User: The target is a DUF1801 domain-containing protein.
Target sequence: MERFVPENFADYARHADKNARAPLREMRAAIKRAAPRAEERISYKIPAFSQNGTVLVWFAAFKSHIGFYPGAATIAAFEKELTSYKHAKGSVRFPLERPLPVALVQRMVKFRLRASTRSRARSNRSGTYGE
Starting binder sequence: MKIIFKDKEAAEKFIDQIEELNKKPKEEGANLIVGLMEDSGYEAEARFDEEEGVFIFEFKRIQ

Structure prediction before any mutation:
Amino acid sequence: MERFVPENFADYARHADKNARAPLREMRAAIKRAAPRAEERISYKIPAFSQNGTVLVWFAAFKSHIGFYPGAATIAAFEKELTSYKHAKGSVRFPLERPLPVALVQRMVKFRLRASTRSRARSNRSGTYGE
Amino acid sequence: MKIIFKDKEAAEKFIDQIEELNKKPKEEGANLIVGLMEDSGYEAEARFDEEEGVFIFEFKRIQ
């Protein structure tokens, strides 16, 4: 690296390995469809989607997989559906040699969005201005 | 924040992400960095040290 900081998703994908570019675009599209109001950004040097001041998910390309980082609570909630994928507390790997599980990705994003919205509402309604 | 580097290349590869977390420490950021390290071929752990109020990262390259 590595002092390169991508300006946006297109810049990130252009510097990724060729075999990861289509999977990256597919992941981006899946997330956007699941959270159409989310804003794209680069966070921790990788693509992310944020909504209501909270990052929903990050994702990144590696040599043989896409890393997906939807938060630890989301990983825990989908543990049974993730048994065929290598995963850890806050991460799951989607191998480049397999089709991206778009429906699963979208369900995880929607779960994260609901949890994020509930948490923000509670914070804003704790006797303070609701933004 | 206390950071334990057992692999110089790992430290250099992720120094910017770790610096970003250090400016605004959050558990979610720590979990992300651990995930990125593991996906890059390192064993990585983070734990919160309640006495010092910091995240401690330990990582080493997987052979």
């Amino acid at each position: 690296m590595e002092r390169f900081v991508p300006e946006n998703f297109a810049d990130y994908a252009r510097h990724a390995d060729k075999n990861a570019r289509a999977p990256l675009r597919e992941m981006r599209a899946a997330i956007k469809r699941a959270a159409p109001r989310a804003e794209e950004r680069i966070s921790y040097k990788i693509p992310a989607f944020s909504q209501n001041g909270t990052v929903l998910v990050w994702f990144a390309a590696f040599k043989s997989h896409i890393g997906f980082y939807p938060g630890a609570a989301t990983i825990a909630a989908f543990e049974k559906e993730l048994t065929s994928y290598k995963h850890a507390k806050g991460s799951v790997r989607f191998p480049l040699e397999r089709p991206l599980p778009v429906a699963l990705v979208q369900r995880m994003v929607k779960f994260r969005l609901r949890a994020s919205t509930r948490s923000r509402a509670r914070s804003n309604r704790s006797g303070t201005y609701g933004e | 924040m206390k950071i334990i580097f057992k692999d110089k290349e790992a430290a250099e590869k992720f120094i910017d992400q770790i610096e970003e977390l250090n400016k605004k420490p959050k558990e979610e950021g720590a979990n992300l960095i651990v995930g990125l390290m593991e996906d890059s071929g390192y064993e990585a752990e983070a734990r919160f040290d309640e006495e010092e109020g910091v995240f401690i990262f330990e990582f080493k390259r997987i052979q």
All structures and binding effects here are estimates from computed models, and no experiment has tested them. The first round makes one swap in the binder, Lys26→Thr. Lys26 sits in the loop before helix 2 and has no steady contact with the target. Does the swap matter?

Expert: It is predicted to be beneficial, so the Thr26 design becomes the parent, the best design so far. Thr26 makes no steady target contact either, so the contacts don't explain the gain.

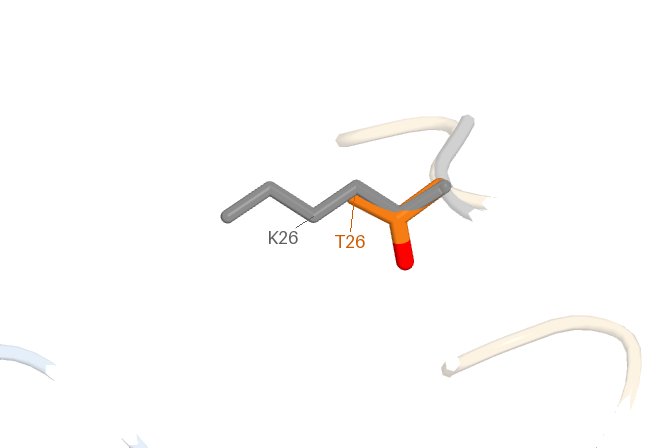
Close-up of Lys26→Thr, with the old side chain gray, the new one orange and the target blue; no target residue is close enough to be drawn. Here and below, any dashes link polar atoms that lie close in one sampled model; some don't hold up in repeat predictions, and the text doesn't count them.

User: Next come two swaps in helix 2, Leu36→Phe and Glu38→Lys. Leu36 packs against the target's Ile46 and Tyr69, while Glu38 hydrogen-bonds to target Arg93 through its backbone. What happens?

Expert: The pair is predicted to impair binding, and the parent stays. Phe36 reaches more of the target, adding Ala60 and Phe62, and Lys38 keeps the backbone bond. Elsewhere, binder Gln17 loses its hydrogen bond to the backbone of target Tyr44. One possible factor is charge: Lys38 puts a positive side chain near Arg93, which is also positive. The two swaps can't be separated.

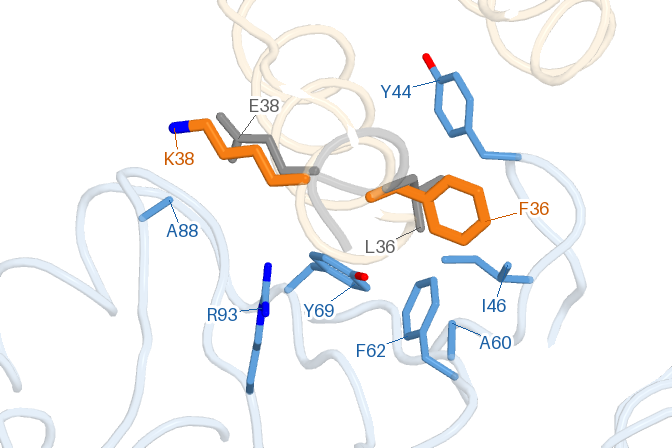
Close-up of Leu36→Phe and Glu38→Lys, with target residues Ile46, Phe62, Tyr69 and Arg93 among those drawn.

User: Now helix 1: Asp16→Gln and Gln17→Asn. Asp16 forms salt bridges with target Arg3 and Lys45. Gln17 packs on Tyr44 and Lys45, and its side chain bonds to the backbone of Tyr44. Can uncharged or shorter side chains do these jobs?

Expert: This version scores below the parent and is dropped. Gln16 still lies against Arg3 and Lys45, but it has no charge to pair with them. Asn17 touches only Tyr44 and loses the hydrogen bond. The lost charge pairing and the shorter reach at 17 probably both count, in unknown shares.

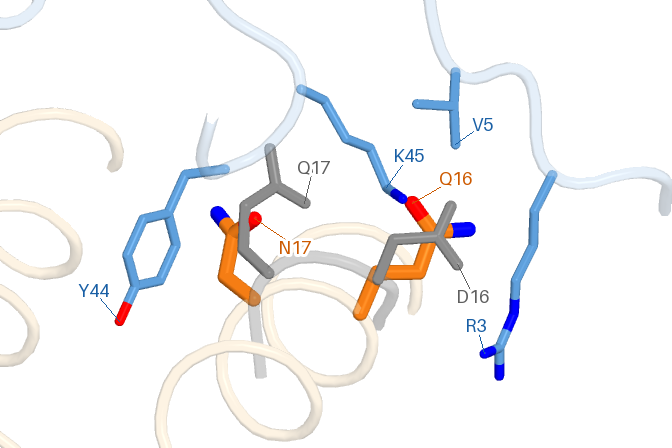
Close-up of Asp16→Gln and Gln17→Asn beside target residues Arg3, Val5, Tyr44 and Lys45.

User: What about Lys6→Ser, in a loop, with Phe55→Tyr, in strand 2? Neither old residue has a steady target contact.

Expert: Together they are predicted to improve binding, and they are carried forward. Ser6 and Tyr55 don't touch the target either. The one new contact is at binder Leu21, which now packs on target Tyr44. Why that follows from these swaps is unclear.

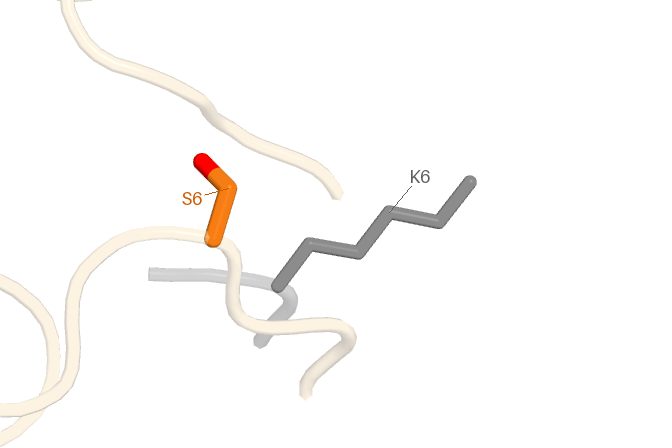
Close-up of Lys6→Ser, with the old binder laid onto the new pose; no target residue is close enough to be drawn.

User: Back to helix 2, with Leu36→Trp and Asp39→Met. Leu36 still packs on Ile46 and Tyr69. Asp39 packs near Phe62, His65 and Tyr69, hydrogen-bonds to the latter two, and forms a salt bridge with Arg93. Does more hydrophobic surface pay here?

Expert: No, this pair is predicted to bind much more weakly, and the parent holds. Trp36 spreads over Ile46, Ala60, Phe62 and Tyr69. Met39 packs on Phe62, Gly67, Tyr69 and Arg93, but it can't replace the salt bridge; only its backbone bonds to Arg93. Losing the negative charge is a likely cost, though Trp36 may share the blame.

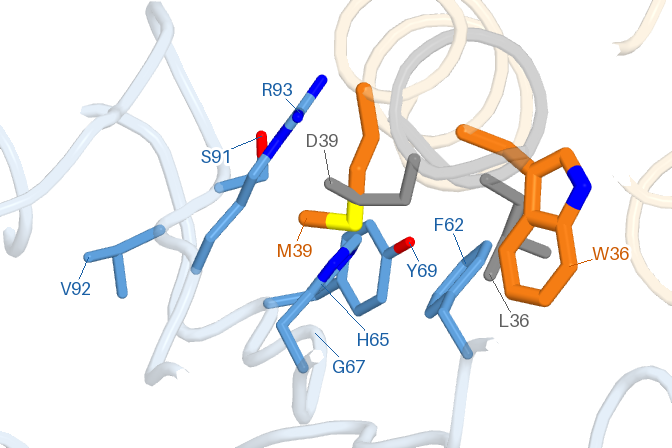
Close-up of Leu36→Trp and Asp39→Met, with target residues Phe62, His65, Tyr69 and Arg93 among those drawn.

User: The following round joins Asn31→Asp, in helix 2, with Arg61→Lys, in strand 2. Asn31 packs on target Lys89; Arg61 has no steady contact.

Expert: The pair scores above the parent and replaces it. Asp31 stays against Lys89 and adds a salt bridge, while Lys61 remains clear of the target. A negative side chain facing a positive one plausibly helps, though Lys61 could contribute too.

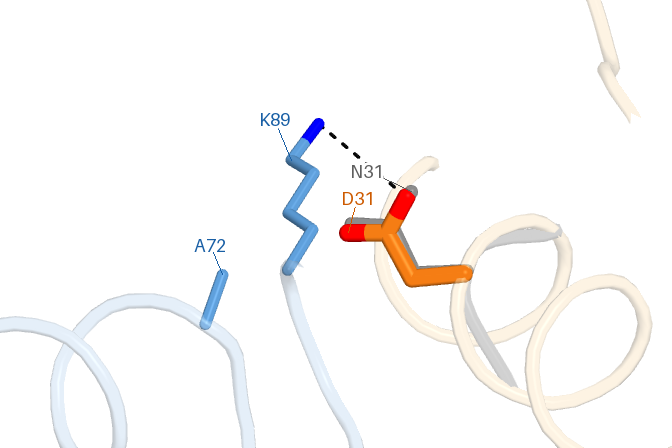
Close-up of Asn31→Asp beside target residues Ala72 and Lys89.

User: Then Glu28→Phe and Leu32→Met, both in helix 2. Glu28 packs on target Trp58 and pairs its charge with Arg112. Leu32 nestles among Tyr44, Trp58 and Tyr69. Would an aromatic ring suit position 28?

Expert: The prediction is strongly deleterious, so the parent is kept. Phe28 gathers more contacts, touching Val55, Trp58, Pro70, Gly71 and Arg112, and Met32 keeps all three of its predecessor's. But the salt bridge to Arg112 is gone and the whole binder shifts on the target. Lost charge pairing may be part of the reason.

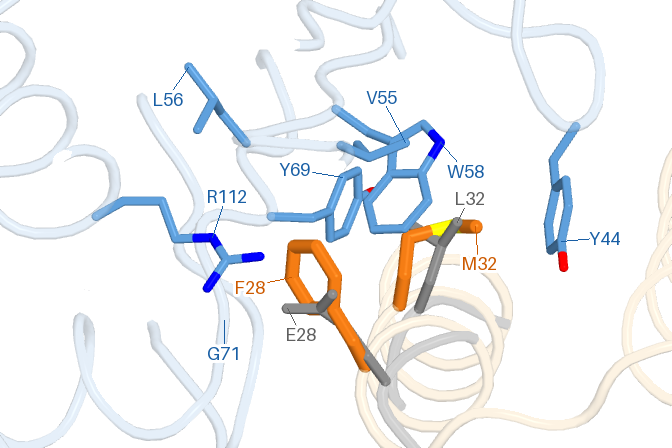
Close-up of Glu28→Phe and Leu32→Met, with target residues Tyr44, Trp58, Tyr69 and Arg112 among those drawn.

User: Consider Glu20→Gln, in helix 1, with Gly29→Phe, in helix 2. Glu20 packs on Tyr44 and its side chain bonds to that residue's backbone. Gly29 only grazes Tyr44.

Expert: Binding is predicted to suffer badly, and the parent stands. Gln20 has no steady target contact. Phe29 packs on Tyr44, while binder Gln17 and Ile33 both lose their packing there. A bulky ring in place of glycine may crowd out these neighbors, but the pairing leaves that unproven.

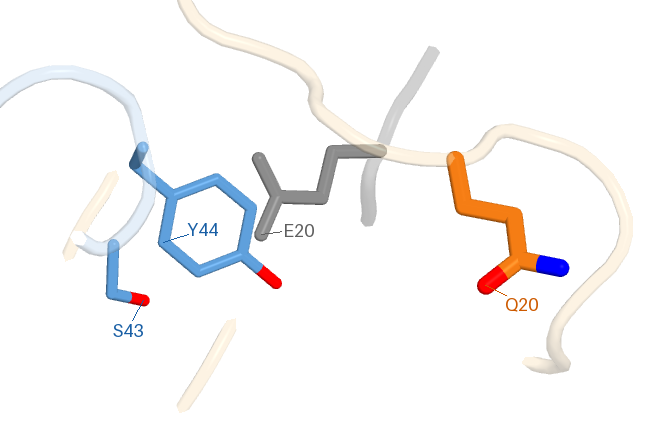
Close-up of Glu20→Gln beside target residues Ser43 and Tyr44.

User: Next, Leu21→Gln in helix 1 and Glu38→Leu in helix 2. Leu21 packs on Tyr44, and Glu38 has its backbone bond to Arg93.

Expert: That combination is predicted to be deleterious and goes no further. Gln21 lets go of Tyr44, whereas Leu38 keeps the backbone bond. Asp16 also loses its salt bridges to Arg3 and Lys45. Polar Gln21 is probably a poorer match for an aromatic ring than leucine, but Leu38 may matter as well.

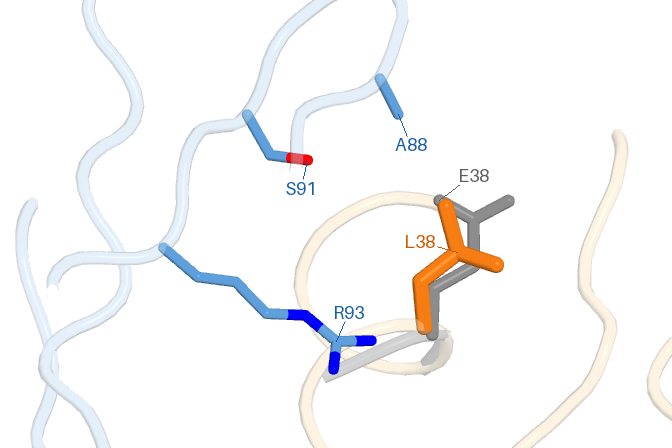
Close-up of Glu38→Leu beside target residues Ala88, Ser91 and Arg93.

User: How about Ile33→Val and Leu36→Tyr in helix 2? Ile33 packs on Tyr44; Leu36 packs on Ile46 and Tyr69.

Expert: The double swap is predicted to bind more weakly than the parent, which remains in place. Val33 still meets Tyr44. Tyr36 gains Ala60 and Phe62 but gives up Tyr69. The larger, more polar side chain at 36 may fit less well, though the smaller Val33 could also cost something.

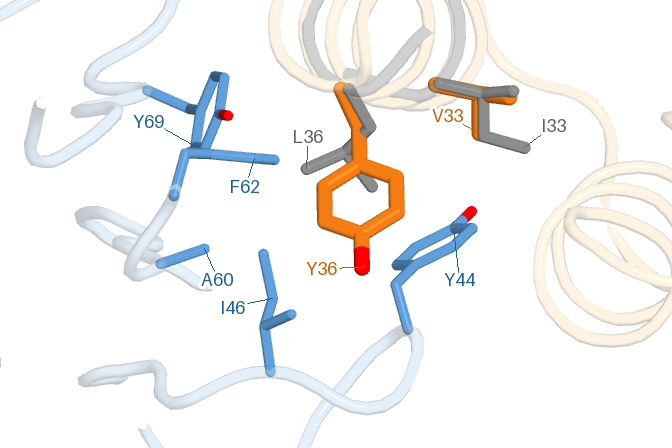
Close-up of Ile33→Val and Leu36→Tyr, with target residues Tyr44, Ile46, Phe62 and Tyr69 among those drawn.

User: Now a single swap, Asp39→Thr. Asp39 packs on Phe62 and His65, hydrogen-bonds to His65 and Tyr69, and holds its salt bridge with Arg93. Is a small polar residue enough?

Expert: Apparently not: Thr39 is predicted to impair binding, and the parent survives. It still packs on Phe62, Tyr69 and Arg93 and hydrogen-bonds to Tyr69, with a backbone bond to His65. What it lacks is charge, the likeliest reason for the loss. Binder Glu27 and Asp31 also lose their contacts with Lys89.

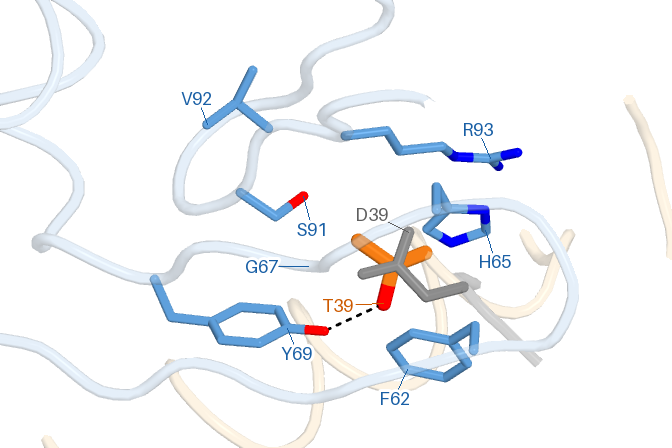
Close-up of Asp39→Thr, with target residues Phe62, His65, Tyr69 and Arg93 among those drawn.

User: Ile3→Val, in a loop, and Met37→Ala, in helix 2, come next. Neither old residue steadily touches the target.

Expert: They are predicted to be beneficial together and form the new parent. Val3 and Ala37 make no steady target contact, so the interface gives no reason for the gain.

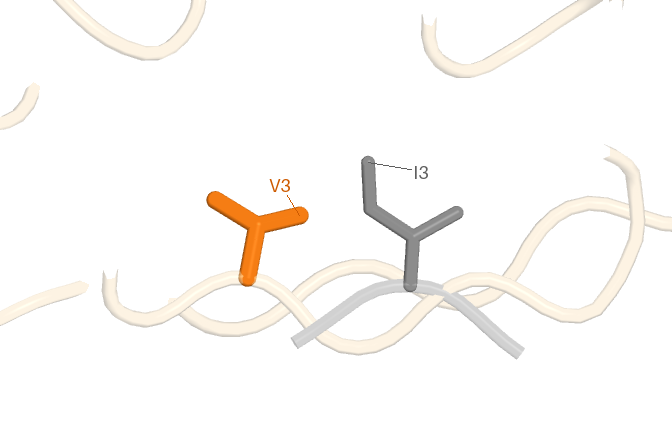
Close-up of Ile3→Val, with the old binder laid onto the new pose; no target residue is close enough to be drawn.

User: Then Leu32→Val and Asp39→Glu in helix 2. Leu32 packs on Tyr44, Trp58 and Tyr69; Asp39 still pairs with Arg93 and bonds to His65 and Tyr69.

Expert: This pair is predicted to bind more tightly, and it becomes the parent. Val32 keeps all three contacts. Glu39 keeps the salt bridge, the His65 bond and the packing on Phe62 and His65, but not the Tyr69 bond. Glu20 now also reaches target Ser43, and Lys24 bonds to the backbone of Gly53. Keeping a negative charge at 39 fits the result, though neither swap is tested alone.

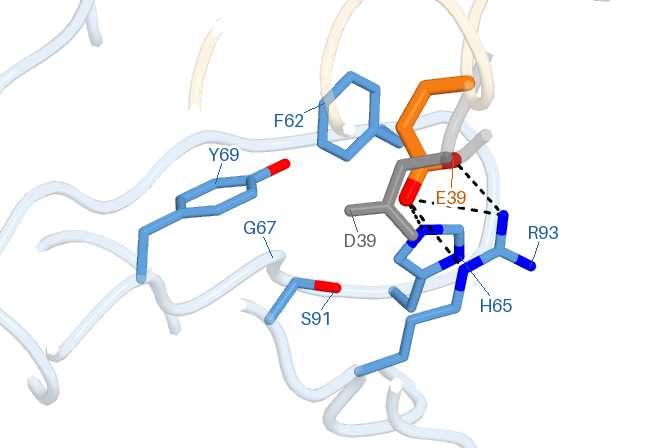
Close-up of Asp39→Glu, with target residues Phe62, His65, Tyr69 and Arg93 among those drawn.

User: What if two tryptophans go in, Glu20→Trp and Asp31→Trp? Glu20 bonds to Ser43 and the backbone of Tyr44, and Asp31 forms its salt bridge with Lys89.

Expert: The design is predicted to fare far worse, and the parent stays. Trp20 packs on Tyr44 and Lys45, and Trp31 on Lys89, but the hydrogen bonds and salt bridge vanish and the binder shifts. Bulk seems a poor trade for two acidic side chains.

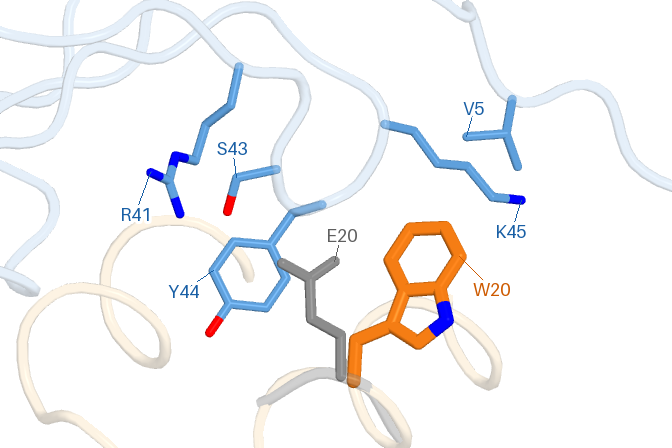
Close-up of Glu20→Trp, with target residues Ser43, Tyr44 and Lys45 among those drawn.

User: And Gly35→Leu with Leu36→Ile, side by side in helix 2? Gly35 only brushes Tyr69, and Leu36 now packs on Ile46 alone.

Expert: A large loss is predicted, so neither swap is kept. Leu35 packs on Tyr69 and Ser91, and Ile36 still meets Ile46. Meanwhile Asp31 loses Lys89, and Lys24 loses its bond to Gly53. Added bulk at 35 may disturb the fit, but Ile36 can't be cleared.

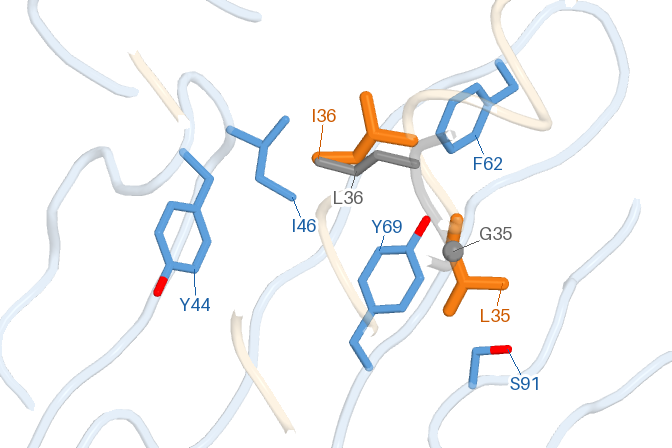
Close-up of Gly35→Leu and Leu36→Ile, with target residues Ile46, Tyr69 and Ser91 among those drawn.

User: The next round pairs Leu21→His, in helix 1, with Glu39→Arg, in helix 2. Leu21 packs on Tyr44, and Glu39 pairs with Arg93 and bonds to His65. Can the charge at 39 be reversed?

Expert: The result scores below the parent and is rejected. His21 still packs on Tyr44. Arg39 touches Phe62 and Arg93, but now two positive charges sit close together, and their repulsion is a likely cause. His21 may add to the loss.

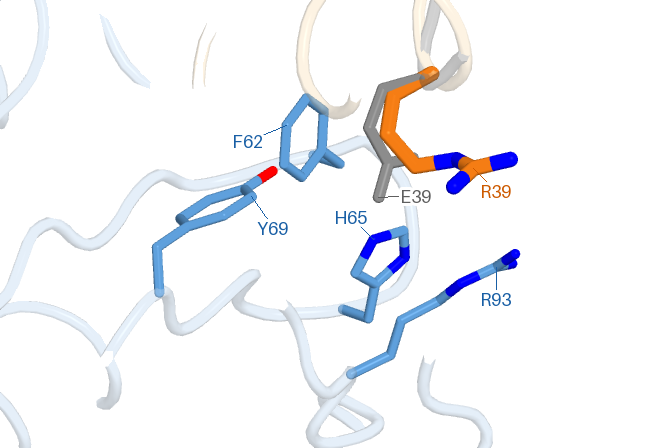
Close-up of Glu39→Arg beside target residues Phe62, His65, Tyr69 and Arg93.

User: Which design finishes best, and what does this target want from a binder?

Expert: The best is the parent set by Leu32→Val and Asp39→Glu, which is predicted to bind far more tightly than the starting design.
Final binder sequence: MKVIFSDKEAAEKFIDQIEELNKKPTEEGADVIVGLAEESGYEAEARFDEEEGVYIFEFKKIQ

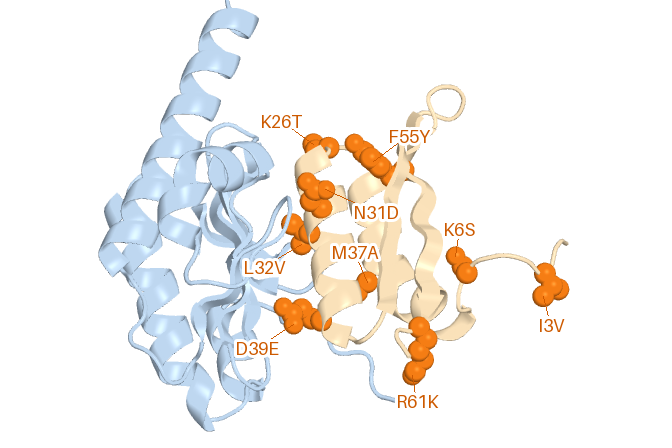
The whole final complex, target pale blue and binder pale orange, with side chains that differ from the start as orange spheres.

The predictions favor acidic side chains facing the target's positive patches: Asp16 toward Lys45, Glu27 and Asp31 toward Lys89, Glu28 toward Arg112, and Glu39 toward Arg93. Position 39 has the clearest support, since Thr alone does worse there, and Met and Arg do worse in pairs. Glu20 belongs with this set for its hydrogen bonds near Ser43 and Tyr44.

Between the charges, modest hydrophobic residues suit the target's Tyr44, Ile46, Trp58 and Tyr69: Leu21, Val32, Ile33 and Leu36. At 36, Phe, Trp, Tyr and Ile all appear in weaker designs, always beside another swap, so leucine is favored but not proven. Gln17 also seems worth keeping against Tyr44.

Avoid trading acids for large hydrophobics, placing positive charge near Arg93, or filling Gly29 and Gly35 with bulk, though the glycine evidence comes only from pairs. More contacts don't guarantee a better prediction. Some gains also come with swaps that never touch the target, so positions away from the interface deserve trials too.